# Nanobody mutations at the methionine loop of acylphosphatase

A methionine in a loop between a helix and a strand marks this site on acylphosphatase from an Acidobacteriota bacterium. All structures and outcomes here were computed, not measured.

Target sequence: MVARRFLITGQVQEVGYRFFVLRAAARHQVLGTVTNHPDGSVEVIAEGDRQAMADFKNDLATGPMMAEVTDIDETDIPVTGLFRDFRVDH

Starting nanobody: QVQLVESGGGLVQTGDSLRLSCAASGRTSGIVVMGWFRQAPGKERELVAAIYVRTGEIYYADFAKGRFTISRDNAKNMLYLRMSSLKPEDTAVYYCAAKVLVDSGGVLGTKNYWGQGTQVTVSS

Predicted starting complex, target first:
Amino acid sequence: MVARRFLITGQVQEVGYRFFVLRAAARHQVLGTVTNHPDGSVEVIAEGDRQAMADFKNDLATGPMMAEVTDIDETDIPVTGLFRDFRVDH
Amino acid sequence: QVQLVESGGGLVQTGDSLRLSCAASGRTSGIVVMGWFRQAPGKERELVAAIYVRTGEIYYADFAKGRFTISRDNAKNMLYLRMSSLKPEDTAVYYCAAKVLVDSGGVLGTKNYWGQGTQVTVSS
Repeated sequence: MVARRFLITGQVQEVGYRFFVLRAAARHQVLGTVTNHPDGSVEVIAEGDRQAMADFKNDLATGPMMAEVTDIDETDIPVTGLFRDFRVDH
Repeated sequence: QVQLVESGGGLVQTGDSLRLSCAASGRTSGIVVMGWFRQAPGKERELVAAIYVRTGEIYYADFAKGRFTISRDNAKNMLYLRMSSLKPEDTAVYYCAAKVLVDSGGVLGTKNYWGQGTQVTVSS
């Protein structure tokens, strides 16, 4: 079990990105949240298996067809074990 | 580093069907999404359909659902769009697009590549 914070920049809001992330998290059995930031970036907090996390990061970089990801900032964070699902946060 | 060439456009009548093809060449192993966009005169380019290469998941715009079918032949690096029940509103230049995963100096992101487009004209 590992935990990560991702900050995704580029053309990532208003392009279906958060719902794409929700589907990707379900596919990889990753728990956590995805949130739009006012500056146009997207933040993802994720807990899951180490291999699943690597595959999940590749999906975050891909995004839906309308998105264009220019950077992903990845930070290791402590595992909390407190997430029960993956949600879109507002 | 990815070249996309569309074909199959033309002039057709309302109700006709048409199949667009797109050949991908170059460094195609990095392609993670392929799709079709269209642009009508005076309008912005809009997504028609997309296919996620690794999972096969498919997305359609609302106007395309039930009328258009996207498909991909992995062995031939070909992307297709079968359009049926065509309407004058479908008149546009149709573009093939590929999203390529890029890892440059530890910065992970994507880049979109575009074909030159193929004209579809649907007469009443």

Numbering runs sequentially along each chain, without an antibody scheme. Each round mutated the nanobody and compared it with the running best, initially the starting design.

## Round 1: E57I+L108F

Glu57 in CDR2 formed salt bridges with target Arg23 and Arg27, while Leu108 in CDR3 lay against target Lys57 and Ala61. The variant was predicted to lower affinity. It had no reliable placement, perhaps because isoleucine cannot pair with arginine or because phenylalanine fitted poorly.

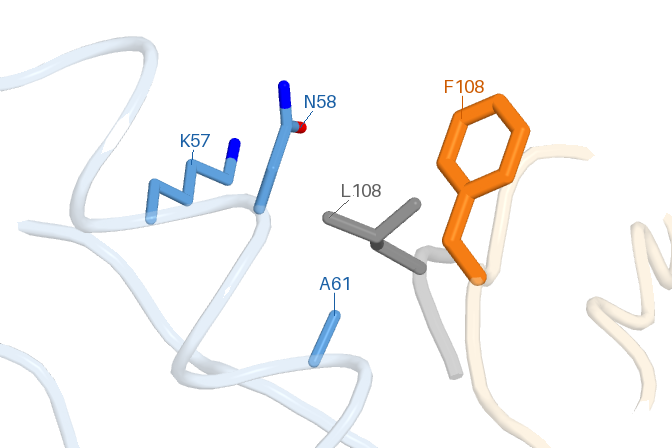
L108F near target Lys57, Asn58 and Ala61, with the old side chain gray, the new one orange and target residues blue. Only one of the repeated predictions is pictured each time, with dashes for its possible hydrogen bonds; the description keeps to bonds found in a majority of the models.

## Round 2: R54G+G109D

Arg54 in CDR2 paired with target Asp59 but sat near the like-charged Arg27, and Gly109 in CDR3 grazed target Ala61 and Val69. Predicted affinity declined sharply. No dependable complex emerged, and either the missing salt bridge or the added carboxylate could have been responsible.

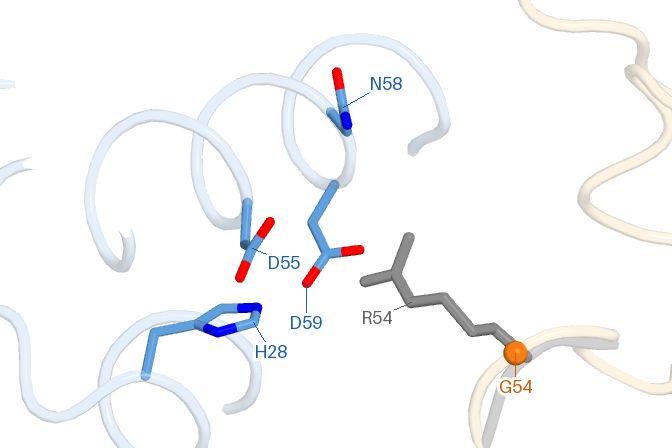
R54G near target His28, Asp55, Asn58 and Asp59.

## Round 3: V107I+T110V

In CDR3, Val107 touched target Asp71, while Thr110 met target Thr62 and made a backbone hydrogen bond with Val69. The variant was a weaker predicted binder than the running best. Its position was uncertain. Valine keeps threonine's shape without the hydroxyl, so lost polarity may have mattered, though V107I was not tested separately.

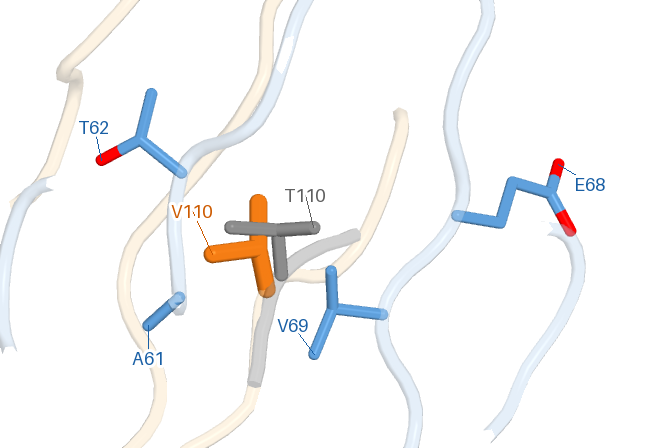
T110V near target Ala61, Thr62, Glu68 and Val69.

## Round 4: M34W

Met34 in CDR1 only brushed target Met65. The mutant was predicted to bind far more loosely and could not be placed reliably. This position usually faces the nanobody's core, where tryptophan may have disturbed the support for the binding loops.

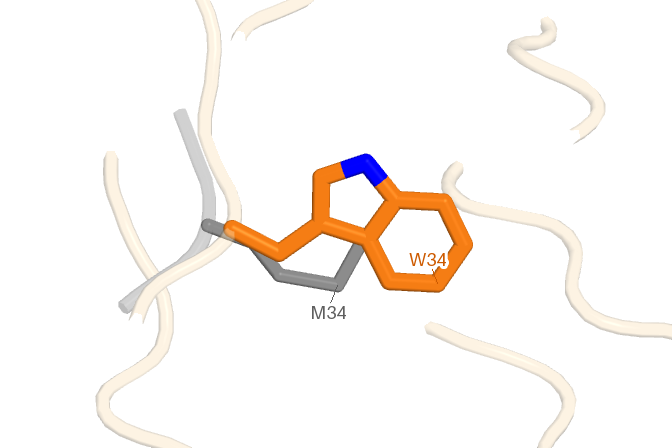
M34W, with no target residue close enough to draw.

## Round 5: K99N+L108A

Lys99 in CDR3 lay along target Thr62 and Met65 and hydrogen-bonded to the Ala67 backbone, while Leu108 covered target Lys57 and Ala61. With both shortened, predicted affinity fell steeply. The binding geometry was unresolved, but asparagine plausibly lacked lysine's reach, and alanine offered less nonpolar surface.

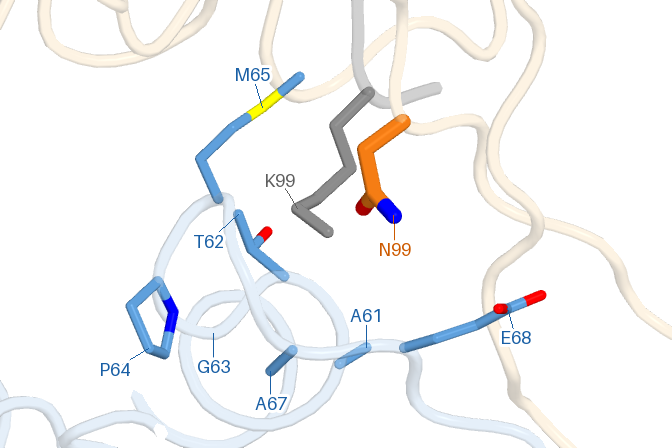
K99N near target residues Ala61 to Met65, Ala67 and Glu68.

## Round 6: E57Q+L108W

These mutations replaced Glu57, partner of target Arg23 and Arg27, and Leu108, neighbor of target Lys57 and Ala61. The modelled interaction lost much of its strength. No trustworthy arrangement was found. As in round 1, charge loss came together with an aromatic ring, so the effects could not be separated.

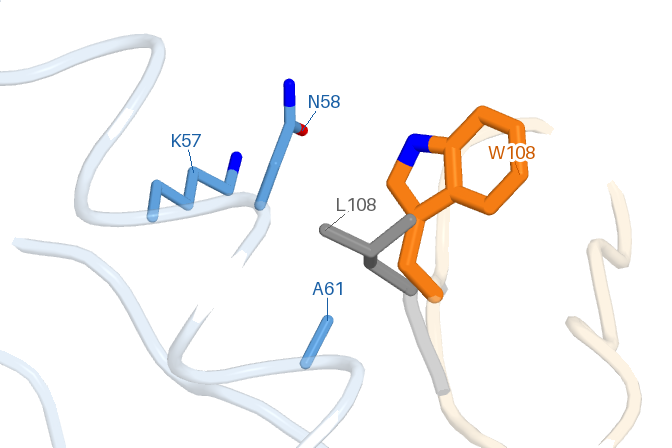
L108W near target Lys57, Asn58 and Ala61.

## Round 7: A50T+L108N

Ala50 in CDR2 touched target Met65, and Leu108 rested on the helix at target Lys57 and Ala61. The pair was predicted to reduce affinity and left the binding mode unclear. Threonine may have crowded the methionine, or polar asparagine may have been a poor substitute for leucine against the helix.

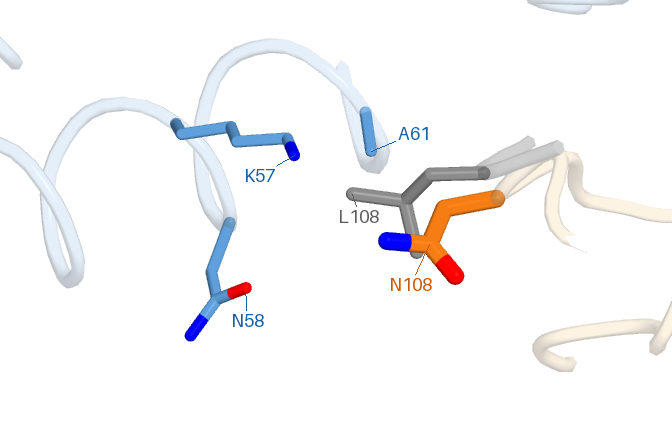
L108N near target Lys57, Asn58 and Ala61.

## Round 8: V33I

Val33 in CDR1 sat against target Met65. For this variant, computed affinity declined, and the complex was poorly defined. Since isoleucine adds just one carbon, the fit beside the methionine was probably already snug.

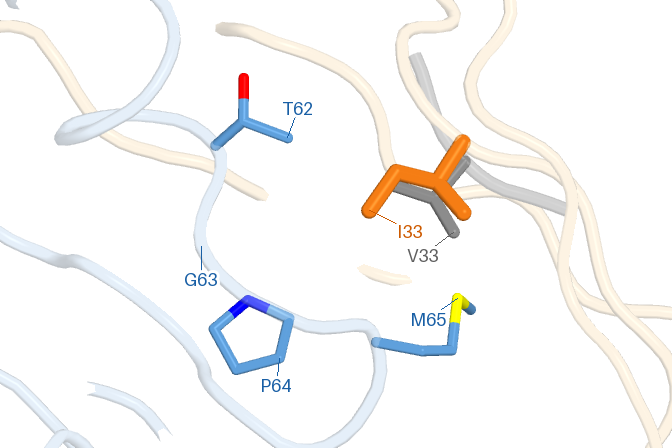
V33I near target Thr62, Gly63, Pro64 and Met65.

## Round 9: Y52K+G109A

Tyr52 in CDR2 had no consistent target contact, and Gly109 skimmed target Ala61 and Val69. The variant was expected to be a weaker binder and had no credible placement. Lysine near target Arg27 may have been repelled, but the original contacts explained little.

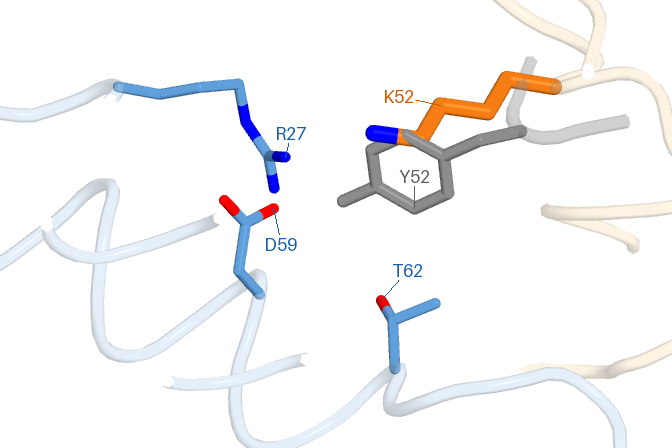
Y52K near target Arg27, Asp59 and Thr62.

## Round 10: G109Y

Gly109, with no side chain, made only glancing contact with target Ala61 and Val69. The mutant was predicted to bind more tightly and became the running best. Tyr109 lay against target Thr70, although Val107 lost contact with target Asp71. The ring probably covered strand surface that the smaller alanine and aspartate could not, though those had been tested only alongside other mutations.

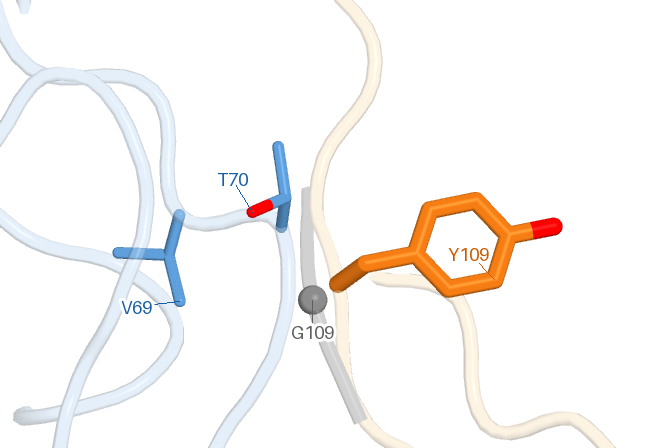
G109Y near target Val69 and Thr70.

## Round 11: V102L+T110N

Val102 in CDR3 had no regular target partner, while Thr110 retained its backbone hydrogen bond to target Val69. Predicted affinity climbed substantially, and both mutations were carried forward.

Asn110 kept that bond, nestled against Val69 and added hydrogen bonds to the backbone of target Ala61 and Thr62. Leu102 remained without a steady contact. Elsewhere, Lys99 bonded to the target Met65 backbone, Leu101 reached target Asn58, and Val107 regained target Asp71. The asparagine amide probably suited exposed backbone at the helix end, as round 3's valine could not, but a contribution from Leu102 was not excluded.

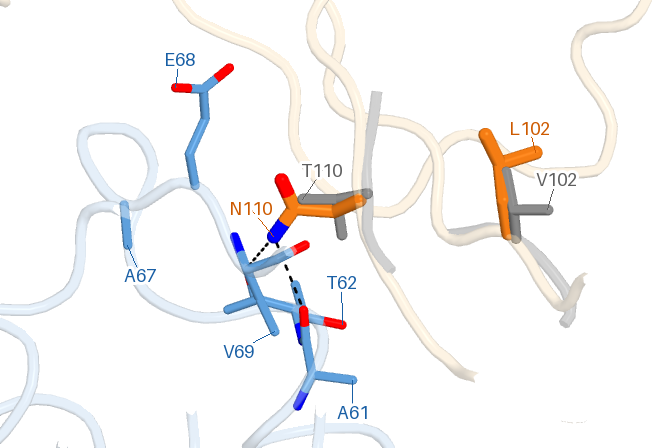
T110N and V102L, with target Ala61, Thr62, Ala67, Glu68 and Val69.

## Round 12: Y52Q+V107R

By now Tyr52 touched target Phe20 and Pro64 and hydrogen-bonded to the Met65 backbone, while Val107 met target Asp71. The modelled interaction kept about the same strength, and the running best stayed.

Gln52 retained Phe20 but lost Pro64 and shifted its hydrogen bond to the target Gly63 backbone. Arg107 added a salt bridge with target Asp71 and a hydrogen bond to the Ile72 backbone, while Leu101 lost target Asn58. Gains and losses may have cancelled.

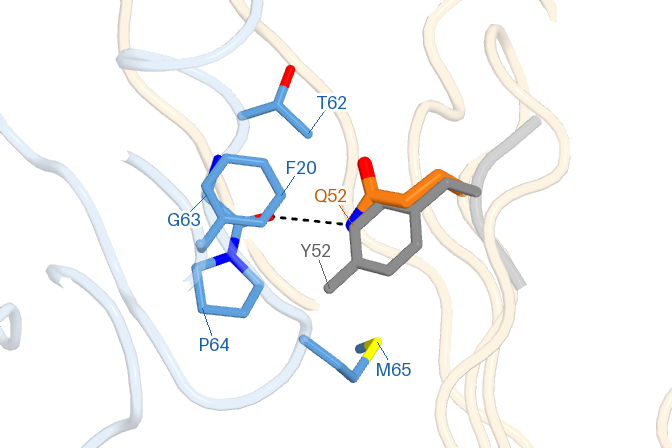
Y52Q near target Phe20, Thr62, Gly63, Pro64 and Met65.

## Round 13: I58T

Ile58 in CDR2 made no lasting target contact. The mutation was predicted to roughly preserve affinity and was not kept. Thr58 also stayed off the target, which probably explained the tolerance.

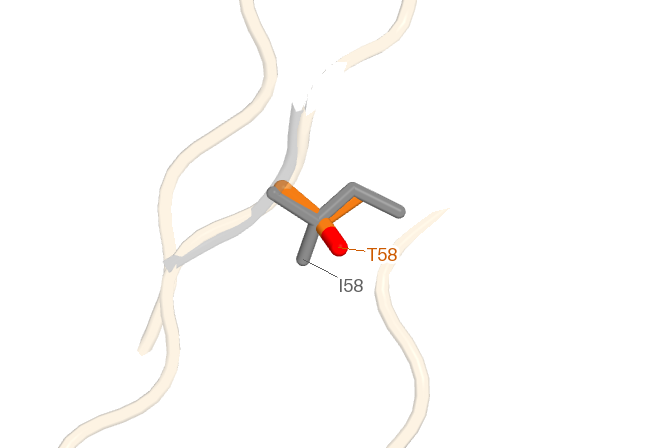
I58T, with no target residue within drawing range.

## Round 14: S104T+N112L

In CDR3, Ser104 had no stable target contact, and Asn112 lightly touched target Met65. Predicted affinity improved, making this the running best. Leu112 settled against Met65, Thr104 found no steady partner, and Lys99 gained hydrogen bonds to the backbone of target Thr62 and Pro64. Leucine likely suited the nonpolar methionine better than an amide did, although neither mutation was tested alone.

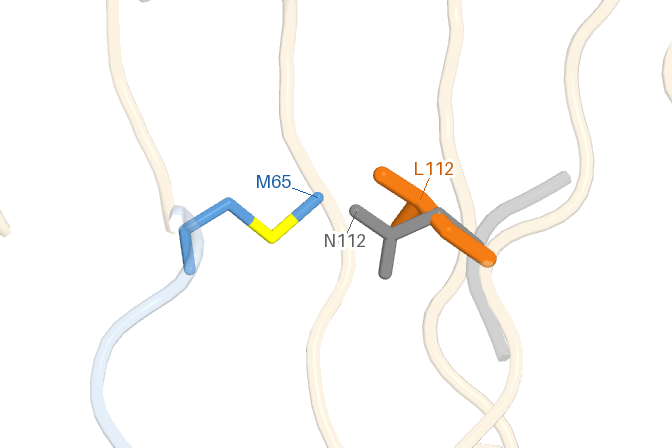
N112L beside target Met65.

## Round 15: Y52W+N110K

Tyr52 engaged target Phe20, Pro64 and Met65, while Asn110 linked target Ala61, Thr62 and Val69. The variant was a much weaker predicted binder and could not be positioned with confidence. Lysine may have been too long to reproduce the amide's hydrogen bonds, or tryptophan too bulky where tyrosine and glutamine had fitted.

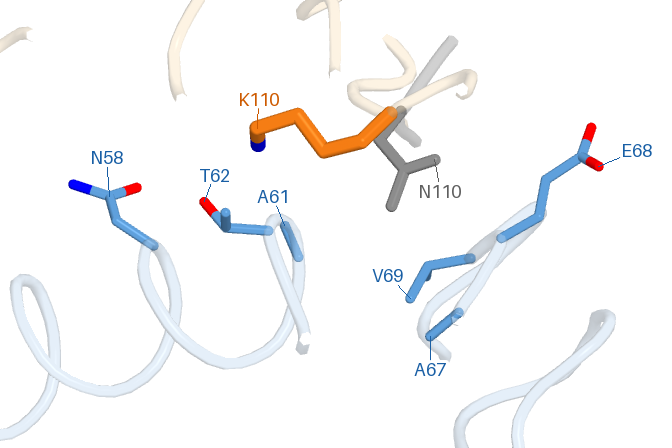
N110K near target Asn58, Ala61, Thr62, Ala67, Glu68 and Val69.

## Round 16: A97F+K99W

Ala97 in CDR3 grazed target Met65, while Lys99 hydrogen-bonded to the backbone of target Thr62, Pro64, Met65 and Ala67. The variant was predicted to bind far more loosely, with no reliable geometry. Tryptophan, like asparagine earlier, probably could not replace an amino group serving several carbonyls, and phenylalanine may have added crowding.

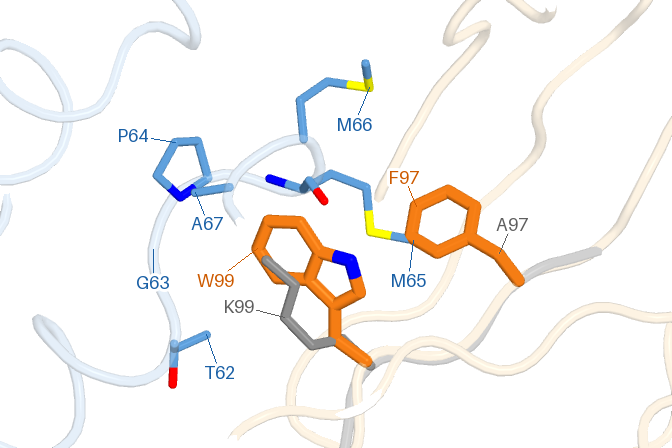
K99W and A97F laid onto the earlier design's pose, with target residues Thr62 to Ala67.

## Round 17: G35H+A97T

Gly35 in CDR1 and Ala97 both lay at the fringe of target Met65. Predicted affinity dropped sharply. His35 hydrogen-bonded to the Met65 backbone and Tyr59 gained contact with that methionine, but Thr97 had no steady partner. Val33 and Phe37 lost Met65, and Thr55 lost target Arg27. The added bulk probably shifted the methionine from its seat, outweighing the new bond.

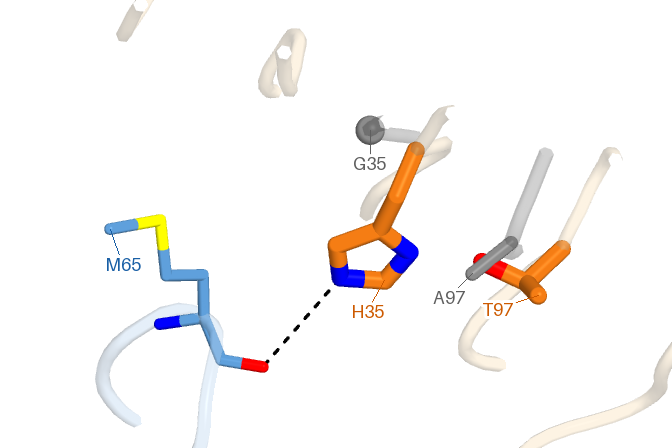
G35H and A97T beside target Met65.

## The overall best design

The round 14 design, carrying V102L+S104T+G109Y+T110N+N112L, was the best overall. It had a confidently modelled interface and was predicted to bind far better than the start.

Final sequence: QVQLVESGGGLVQTGDSLRLSCAASGRTSGIVVMGWFRQAPGKERELVAAIYVRTGEIYYADFAKGRFTISRDNAKNMLYLRMSSLKPEDTAVYYCAAKVLLDTGGVLYNKLYWGQGTQVTVSS

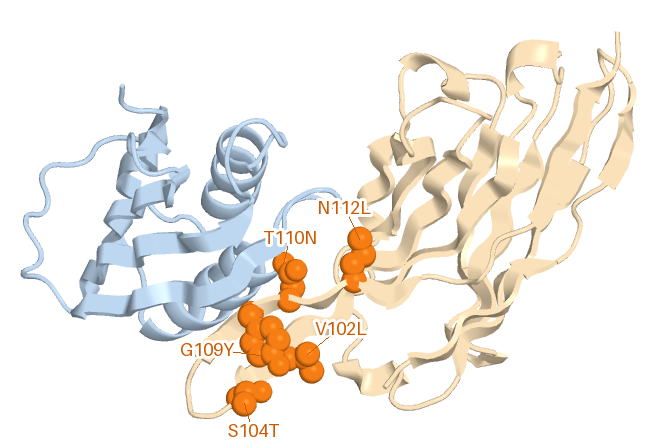
The final complex, with the target pale blue, the nanobody pale orange and side chains differing from the start shown as orange spheres.

## What the predictions favor

The predictions favored a snug nonpolar pocket for target Met65, lined by nanobody Val33, Phe37, Leu47, Ala50 and Leu112, with framework Phe37 and Leu47 also covering target Met66. Exposed target backbone from Ala61 to Ala67 suited hydrogen-bond donors of the right reach: long Lys99, short Asn110 and Tyr52, where glutamine was tolerated alongside V107R.

Around this center, the preferred design placed aromatic Tyr109 on target Thr70, nonpolar Leu101 and Leu108 against target Ala61, and acidic Glu57 by target Arg23 and Arg27. Replacements of Glu57 and Leu108 always fared worse, though only paired mutations were tried.

The predictions argued against enlarging nanobody residues 33 or 34 and, with less certain attribution, against adding bulk at 35, 50 or 97 or replacing Lys99 or Asn110. A new hydrogen bond or salt bridge brought no predicted gain when existing contacts were lost with it.